Biochemist: Which surface of the target does this nanobody cover?

Structural biologist: The target is a bacterial YCII-related domain-containing protein, and the binder covers a largely helical stretch plus neighbouring strands and loops. All the structures and binding outcomes here are computer predictions, not measurements.

Biochemist: The target sequence is: MQYLLLIYRNEADLAHANPEERKKISAEYGAYTQSIIQSGHFKAGDGLQPTSTATTVRVRDGKMLTTDGPFAETREQLAGYYLVDAKDLDTALGLAARIPGAKTGSIEVRPVMIYDN

The starting nanobody, numbered sequentially rather than by an antibody scheme, is: AVQLQASGGGFVQPGGSLRLSCAASGFTVRNYFMNWFRQAPGKEREFVSEISWGEGVTYYADSVKGRFTISRDNSKNTVYLQMNSLRAEDTATYYCAKEKDNNIMGPIEYYWGQGTQVTVSS

Here is the predicted structure of the unmutated complex.
């Protein structure tokens, strides 16, 4: 069963982290990613650029509308994700708890839809 | 293409001041962590200062705190390093650097500018 692990955090906290702390966190993410690759849970994962680089697109009455920024202002912003293969929710929650960002932000665990062929 | 043009280096006496400039093209400096590094002959490149994307939170190596100030002018797409109370140990080639994507889920990687020489000697 596949789960999406959505990483949310306050971007301002990252902007205030000193460069040594950011380098350490980067290494922790590298080690985490390797560990879930080796355990066979990893399917995909990547970090996202800050919300200042985001564009929101809508279509209304056949017209494409774009606005700078993310869809909504939030206290924590989507910063990255993992897609994992885990046997059940308890396993996915354990994987999420080990994400470095879980200590300073929030990890939303969402089952991915399964479709019959 | 990402380009970083550092300038403003020179010869200065101890206690003097210099202002380095880093003109950027191919990206918007406000959207990225921007850095100054330096390298003295025979030494490893070392961190000097950083300004964050967005509001521009700043950070400094302990060796330059209170003497150096990083800033930027978003309208000129340029980052600055004001260096005051210069000492002989500040002698180095100074490099402007851009973080590639601000991504902490992988290694931190940089685009590097050309260096500018700063020499502090009596």

True or false: with Y to H at position 59, it binds less well.

Structural biologist: False; it is predicted to bind better and becomes the current lead. In CDR2, either ring rests against the target's N18 and P19. Histidine is smaller, but the unchanged contacts don't explain the gain.

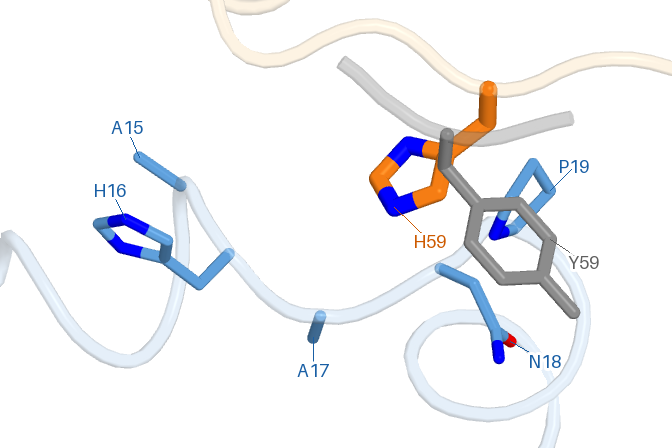
Y to H at position 59 beside target A15 through P19, with the old side chain gray, the new one orange and target residues blue. Dashes in these pictures mark polar contacts in a single prediction; the text counts only contacts that most of the models share.

Biochemist: Claim: N to I at position 103 with M to F at position 105 makes a better binder. Agree?

Structural biologist: Disagree; predicted binding is worse, with no reliable placement. In the lead's CDR3, N103 hydrogen-bonds to target D46, while M105 nestles among target residues including I7, Y29 and Y82. Losing a polar partner or a flexible side chain could each hurt.

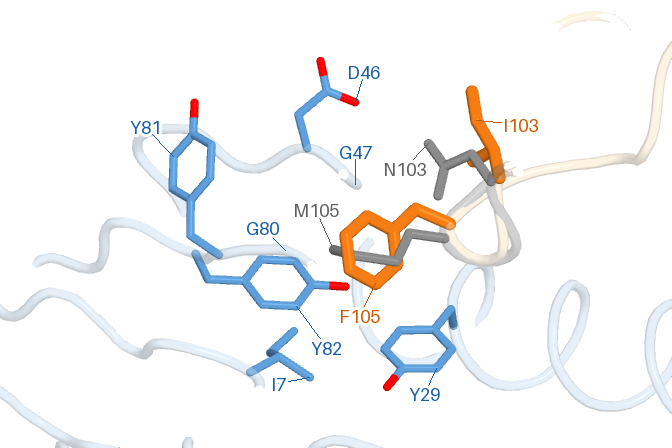
N to I at position 103 and M to F at position 105, near target I7, Y29, D46 and Y82.

Biochemist: Your verdict on V to I at position 57: help, hindrance or neither?

Structural biologist: Neither, as modelled, so valine stays. Both CDR2 side chains touch target A15 and H16, and the extra carbon apparently adds little.

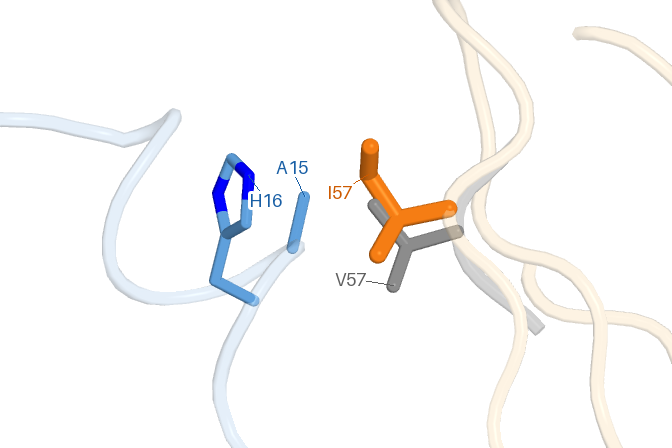
V to I at position 57, beside target A15 and H16.

Biochemist: Would a variant with H to Y at position 59 and N to S at position 103 lose grip?

Structural biologist: Yes, its predicted grip loosens. Tyrosine hydrogen-bonds to the target backbone at H16 and A17, but the shorter serine loses the bond to target D46 and only grazes G47. This also undoes the earlier gain at 59, so both swaps may contribute.

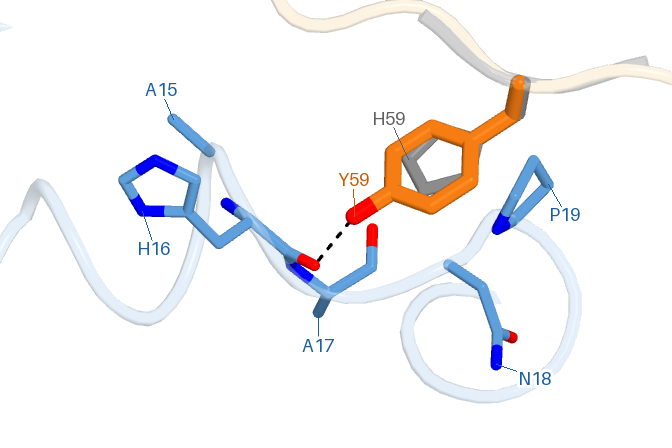
H to Y at position 59, beside target A15 through P19.

Biochemist: True or false: E to V at position 50 with H to D at position 59 weakens binding.

Structural biologist: True, predicted binding is far worse, and the pose is uncertain. Valine cannot keep the salt bridge from CDR2's E50 to target R22, and aspartate replaces the ring lying against target N18 and P19. This variant can't separate those effects.

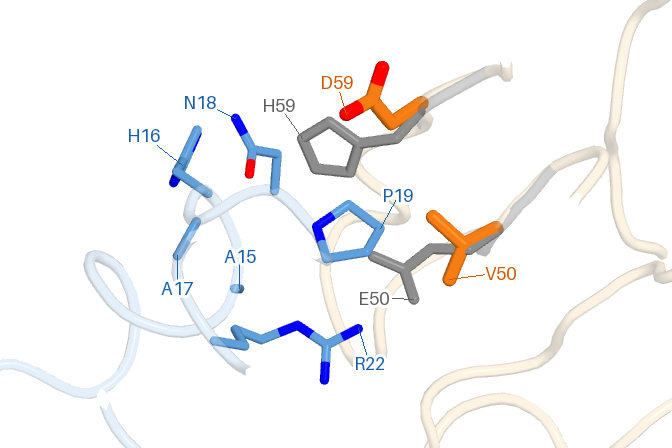
E to V at position 50 and H to D at position 59, overlaid on the earlier design's pose near target N18, P19 and R22.

Biochemist: Suppose I claim that E to F at position 50, alone, beats the current lead.

Structural biologist: I disagree; it is computed to bind far worse, with no dependable pose. Phenylalanine might cover target P19 as glutamate does, but cannot balance R22's charge. That suggests the salt bridge matters, though bulk could also hurt.

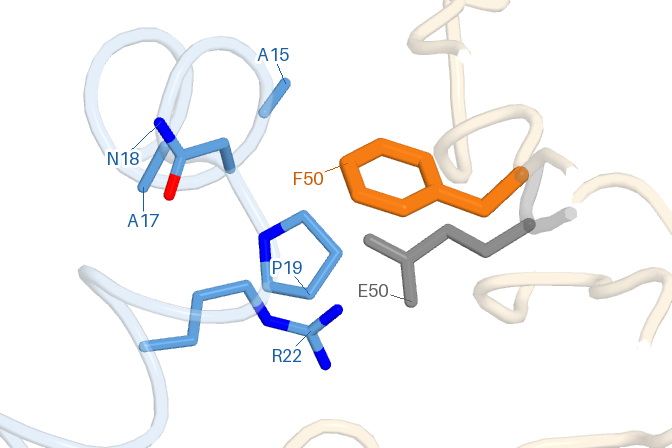
E to F at position 50, near target P19 and R22.

Biochemist: Is F to E at position 33 a help, a hindrance or neither?

Structural biologist: A predicted hindrance, leaving the binder's placement unclear. In the lead, this CDR1 ring lies against target R22. An acid near arginine sounds attractive, but this spot seems to prefer a broad packing surface.

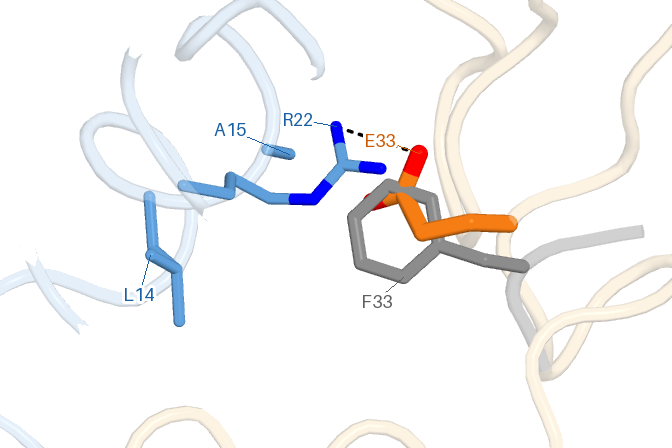
F to E at position 33, near target L14, A15 and R22.

Biochemist: With Y to E at position 32 and W to R at position 53, would the grip slacken?

Structural biologist: Yes, it is expected to. In CDR1, position 32 loses its hydrogen bond to target Q49. In CDR2, tryptophan spans target E11, A15 and P50; arginine keeps only P50 and brings positive charge near target R9. Lost contacts and repulsion are both plausible causes.

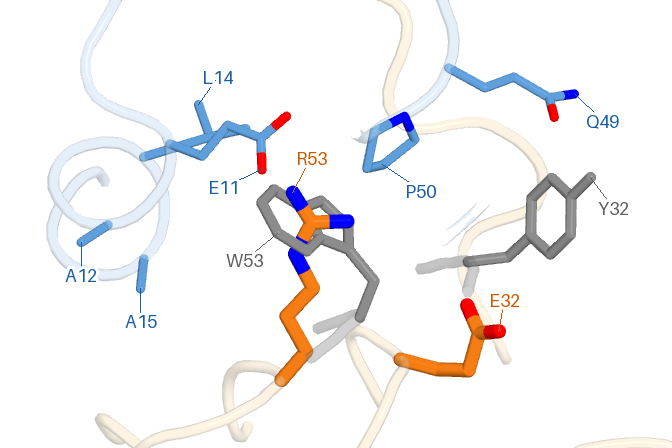
Y to E at position 32 and W to R at position 53, near target E11, A15, Q49 and P50.

Biochemist: True or false: E to K at position 99 falls short of the current lead.

Structural biologist: True, by a large predicted margin, and no convincing pose emerges. E99 in CDR3 forms another salt bridge to target R22, so lysine probably turns attraction into repulsion.

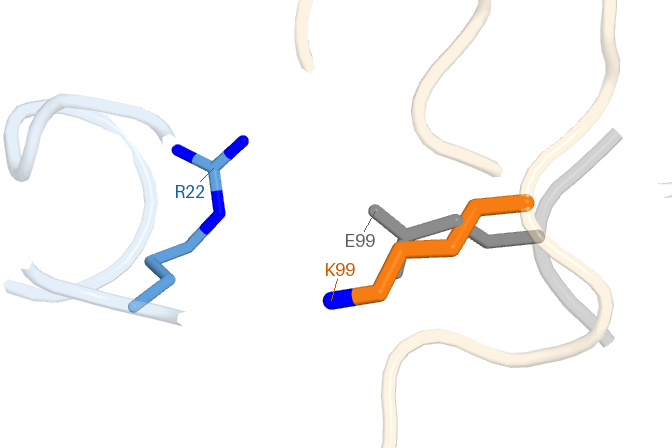
E to K at position 99, beside target R22.

Biochemist: Agree or disagree: I to D at position 104 improves the binder.

Structural biologist: Agree; predicted binding improves, and this becomes the current lead. The CDR3 isoleucine touches target R9, L14, I25 and Y29. Aspartate gives up Y29 but forms a salt bridge with R9, touches R22 and makes a backbone-to-backbone hydrogen bond with S26. Pairing R9's charge seems to outweigh the lost hydrophobic contact.

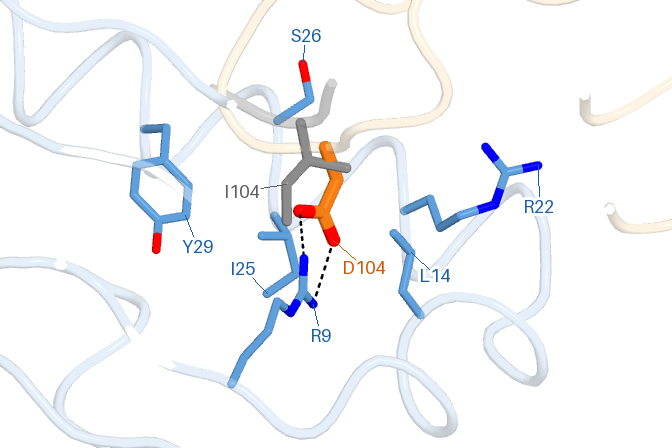
I to D at position 104, among target R9, L14, R22, I25, S26 and Y29.

Biochemist: How do you judge H to S at position 59: helpful, harmful or neither?

Structural biologist: Neither, in the prediction, so histidine stays. Serine keeps target P19 but loses N18 and a hydrogen bond that histidine now makes to the target's H16 backbone. Those contacts appear dispensable here.

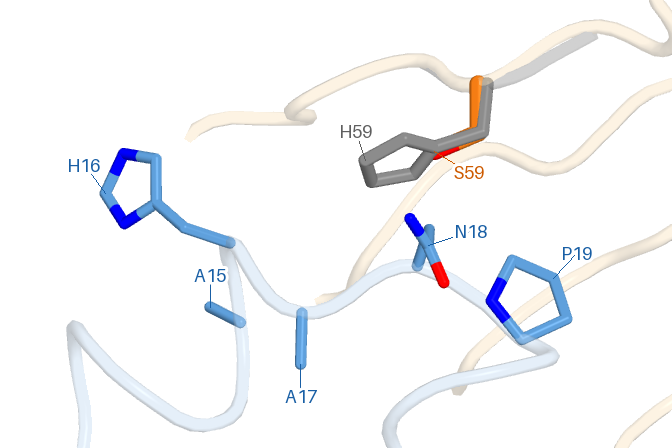
H to S at position 59, beside target A15 through P19.

Biochemist: Would I to Q at position 108 cost any grip?

Structural biologist: No, the modelled grip is about the same, and isoleucine stays. Both CDR3 residues lie along target R22 and K23. Glutamine trades contact with target S26 for a hydrogen bond to K23's backbone, apparently an even exchange.

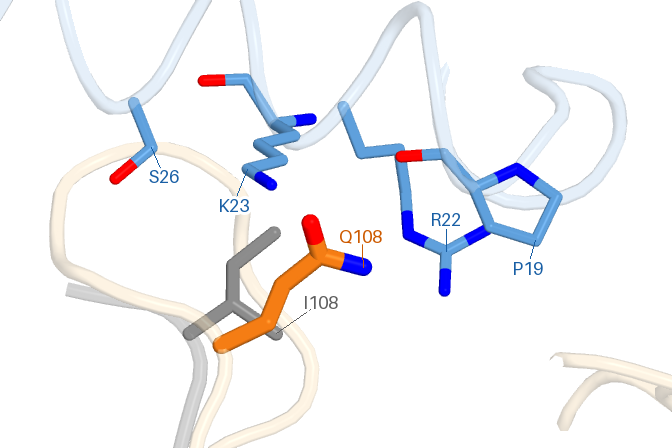
I to Q at position 108, near target R22, K23 and S26.

Biochemist: True or false: Y to F at position 32 with V to T at position 57 sets binding back.

Structural biologist: False; predicted binding improves, and both swaps join the current lead. Threonine resembles valine in shape but adds a hydroxyl, and it hydrogen-bonds to target H16. The binder's S52 also gains a bond to target A15's backbone. Position 32 goes from brushing target Q49 to no consistent contact. The new bonds are a tempting explanation, but neither swap is tested alone.

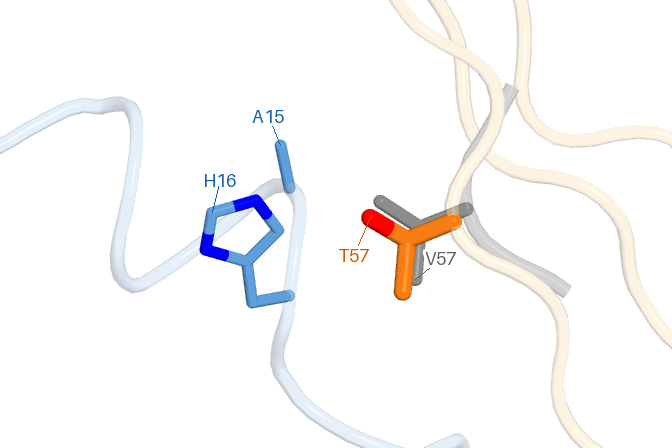
V to T at position 57, beside target A15 and H16.

Biochemist: Claim: N to Y at position 102 gives a better binder. Do you agree?

Structural biologist: No, it is predicted to bind far worse. Either CDR3 residue touches target P50, but the binder's D101 loses its hydrogen bond to target Q49, and its N103 loses one to target A79's backbone. The larger side chain may disturb the loop.

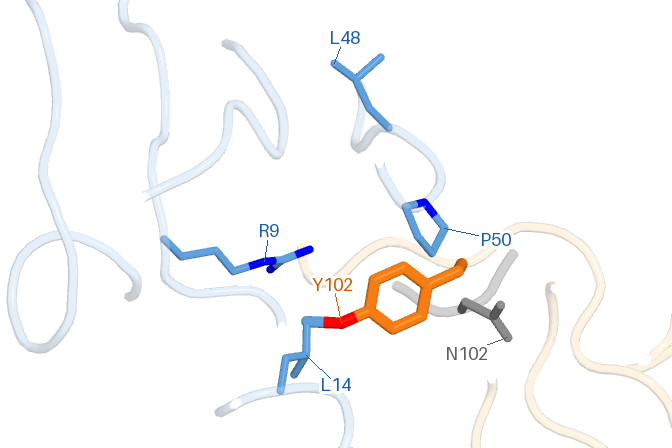
N to Y at position 102, near target R9, L14, L48 and P50.

Biochemist: And your verdict on N to H at position 102?

Structural biologist: A large hindrance, as computed. Histidine touches target L48 and Q49 instead of P50, and the same neighbouring hydrogen bonds disappear. Both rings seem to disrupt an arrangement that asparagine allows.

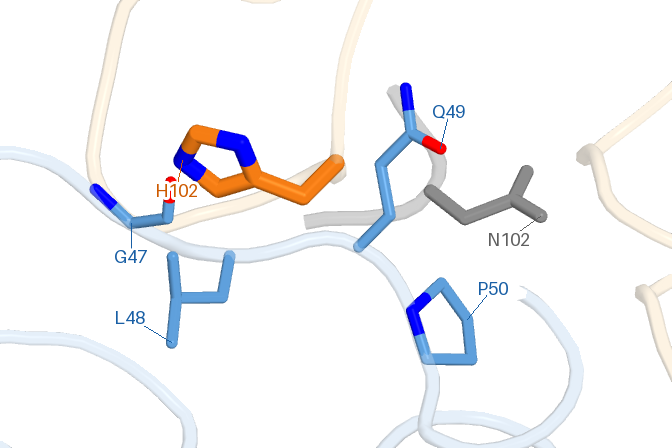
N to H at position 102, beside target G47 through P50.

Biochemist: Would D to Q at position 104 with I to Y at position 108 loosen the hold?

Structural biologist: Yes, the predicted hold is far weaker. Neutral glutamine still lies against the target helix but loses the R9 salt bridge. Tyrosine keeps target R22 and K23, with a backbone hydrogen bond to S26, while the binder's D101 loses its bond to target Q49. I suspect the missing charge, though tyrosine could share the blame.

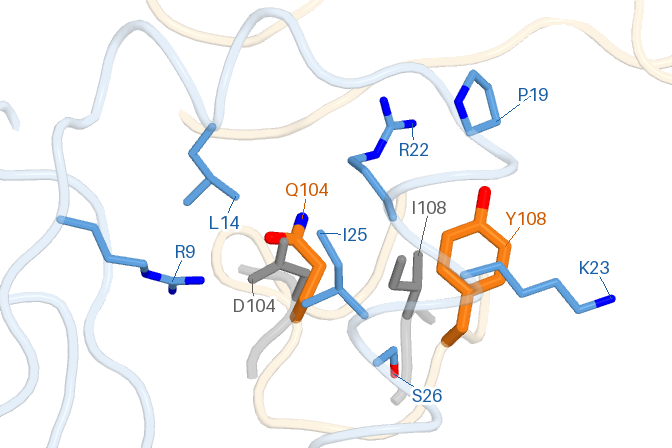
D to Q at position 104 and I to Y at position 108, near target R9, R22, K23 and S26.

Biochemist: Which design comes out best overall?

Structural biologist: The one carrying Y to F at position 32, V to T at position 57, Y to H at position 59 and I to D at position 104. It is predicted to bind far better than the start, with moderate confidence in the interface.

Its sequence is: AVQLQASGGGFVQPGGSLRLSCAASGFTVRNFFMNWFRQAPGKEREFVSEISWGEGTTHYADSVKGRFTISRDNSKNTVYLQMNSLRAEDTATYYCAKEKDNNDMGPIEYYWGQGTQVTVSS

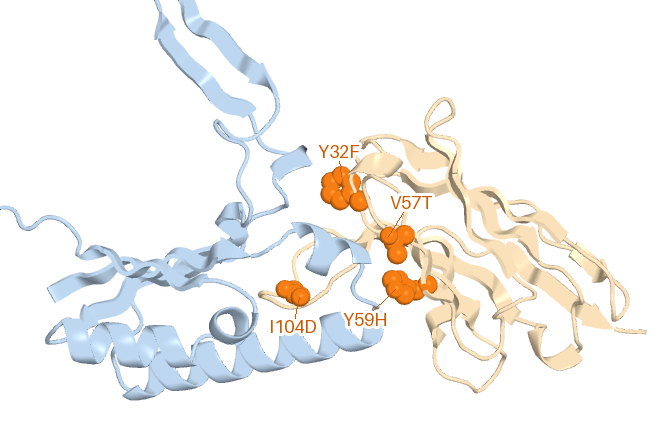
The whole final complex, with the target pale blue, the binder pale orange and side chains that differ from the start as orange spheres.

Biochemist: So what does this target want from a binder?

Structural biologist: The predictions favor well-placed acids facing its arginines: binder E50 and E99 for target R22, and binder D104 for target R9. Around these they favor packing, with the binder's aromatic F33 against R22, its W53 across target E11, A15 and P50, and its flexible M105 against target I7 and Y29. Compact polar residues suit binder positions 57, 102 and 103, where they make or seem to preserve hydrogen bonds. The cases for W53, T57, N103 and M105 rest on paired swaps.

There is latitude at binder position 59, where serine matches histidine, and at 108, where glutamine matches isoleucine. The predictions argue against removing those acids, adding an acid at 33, putting a ring at 102 and, more tentatively, placing positive charge near target R9.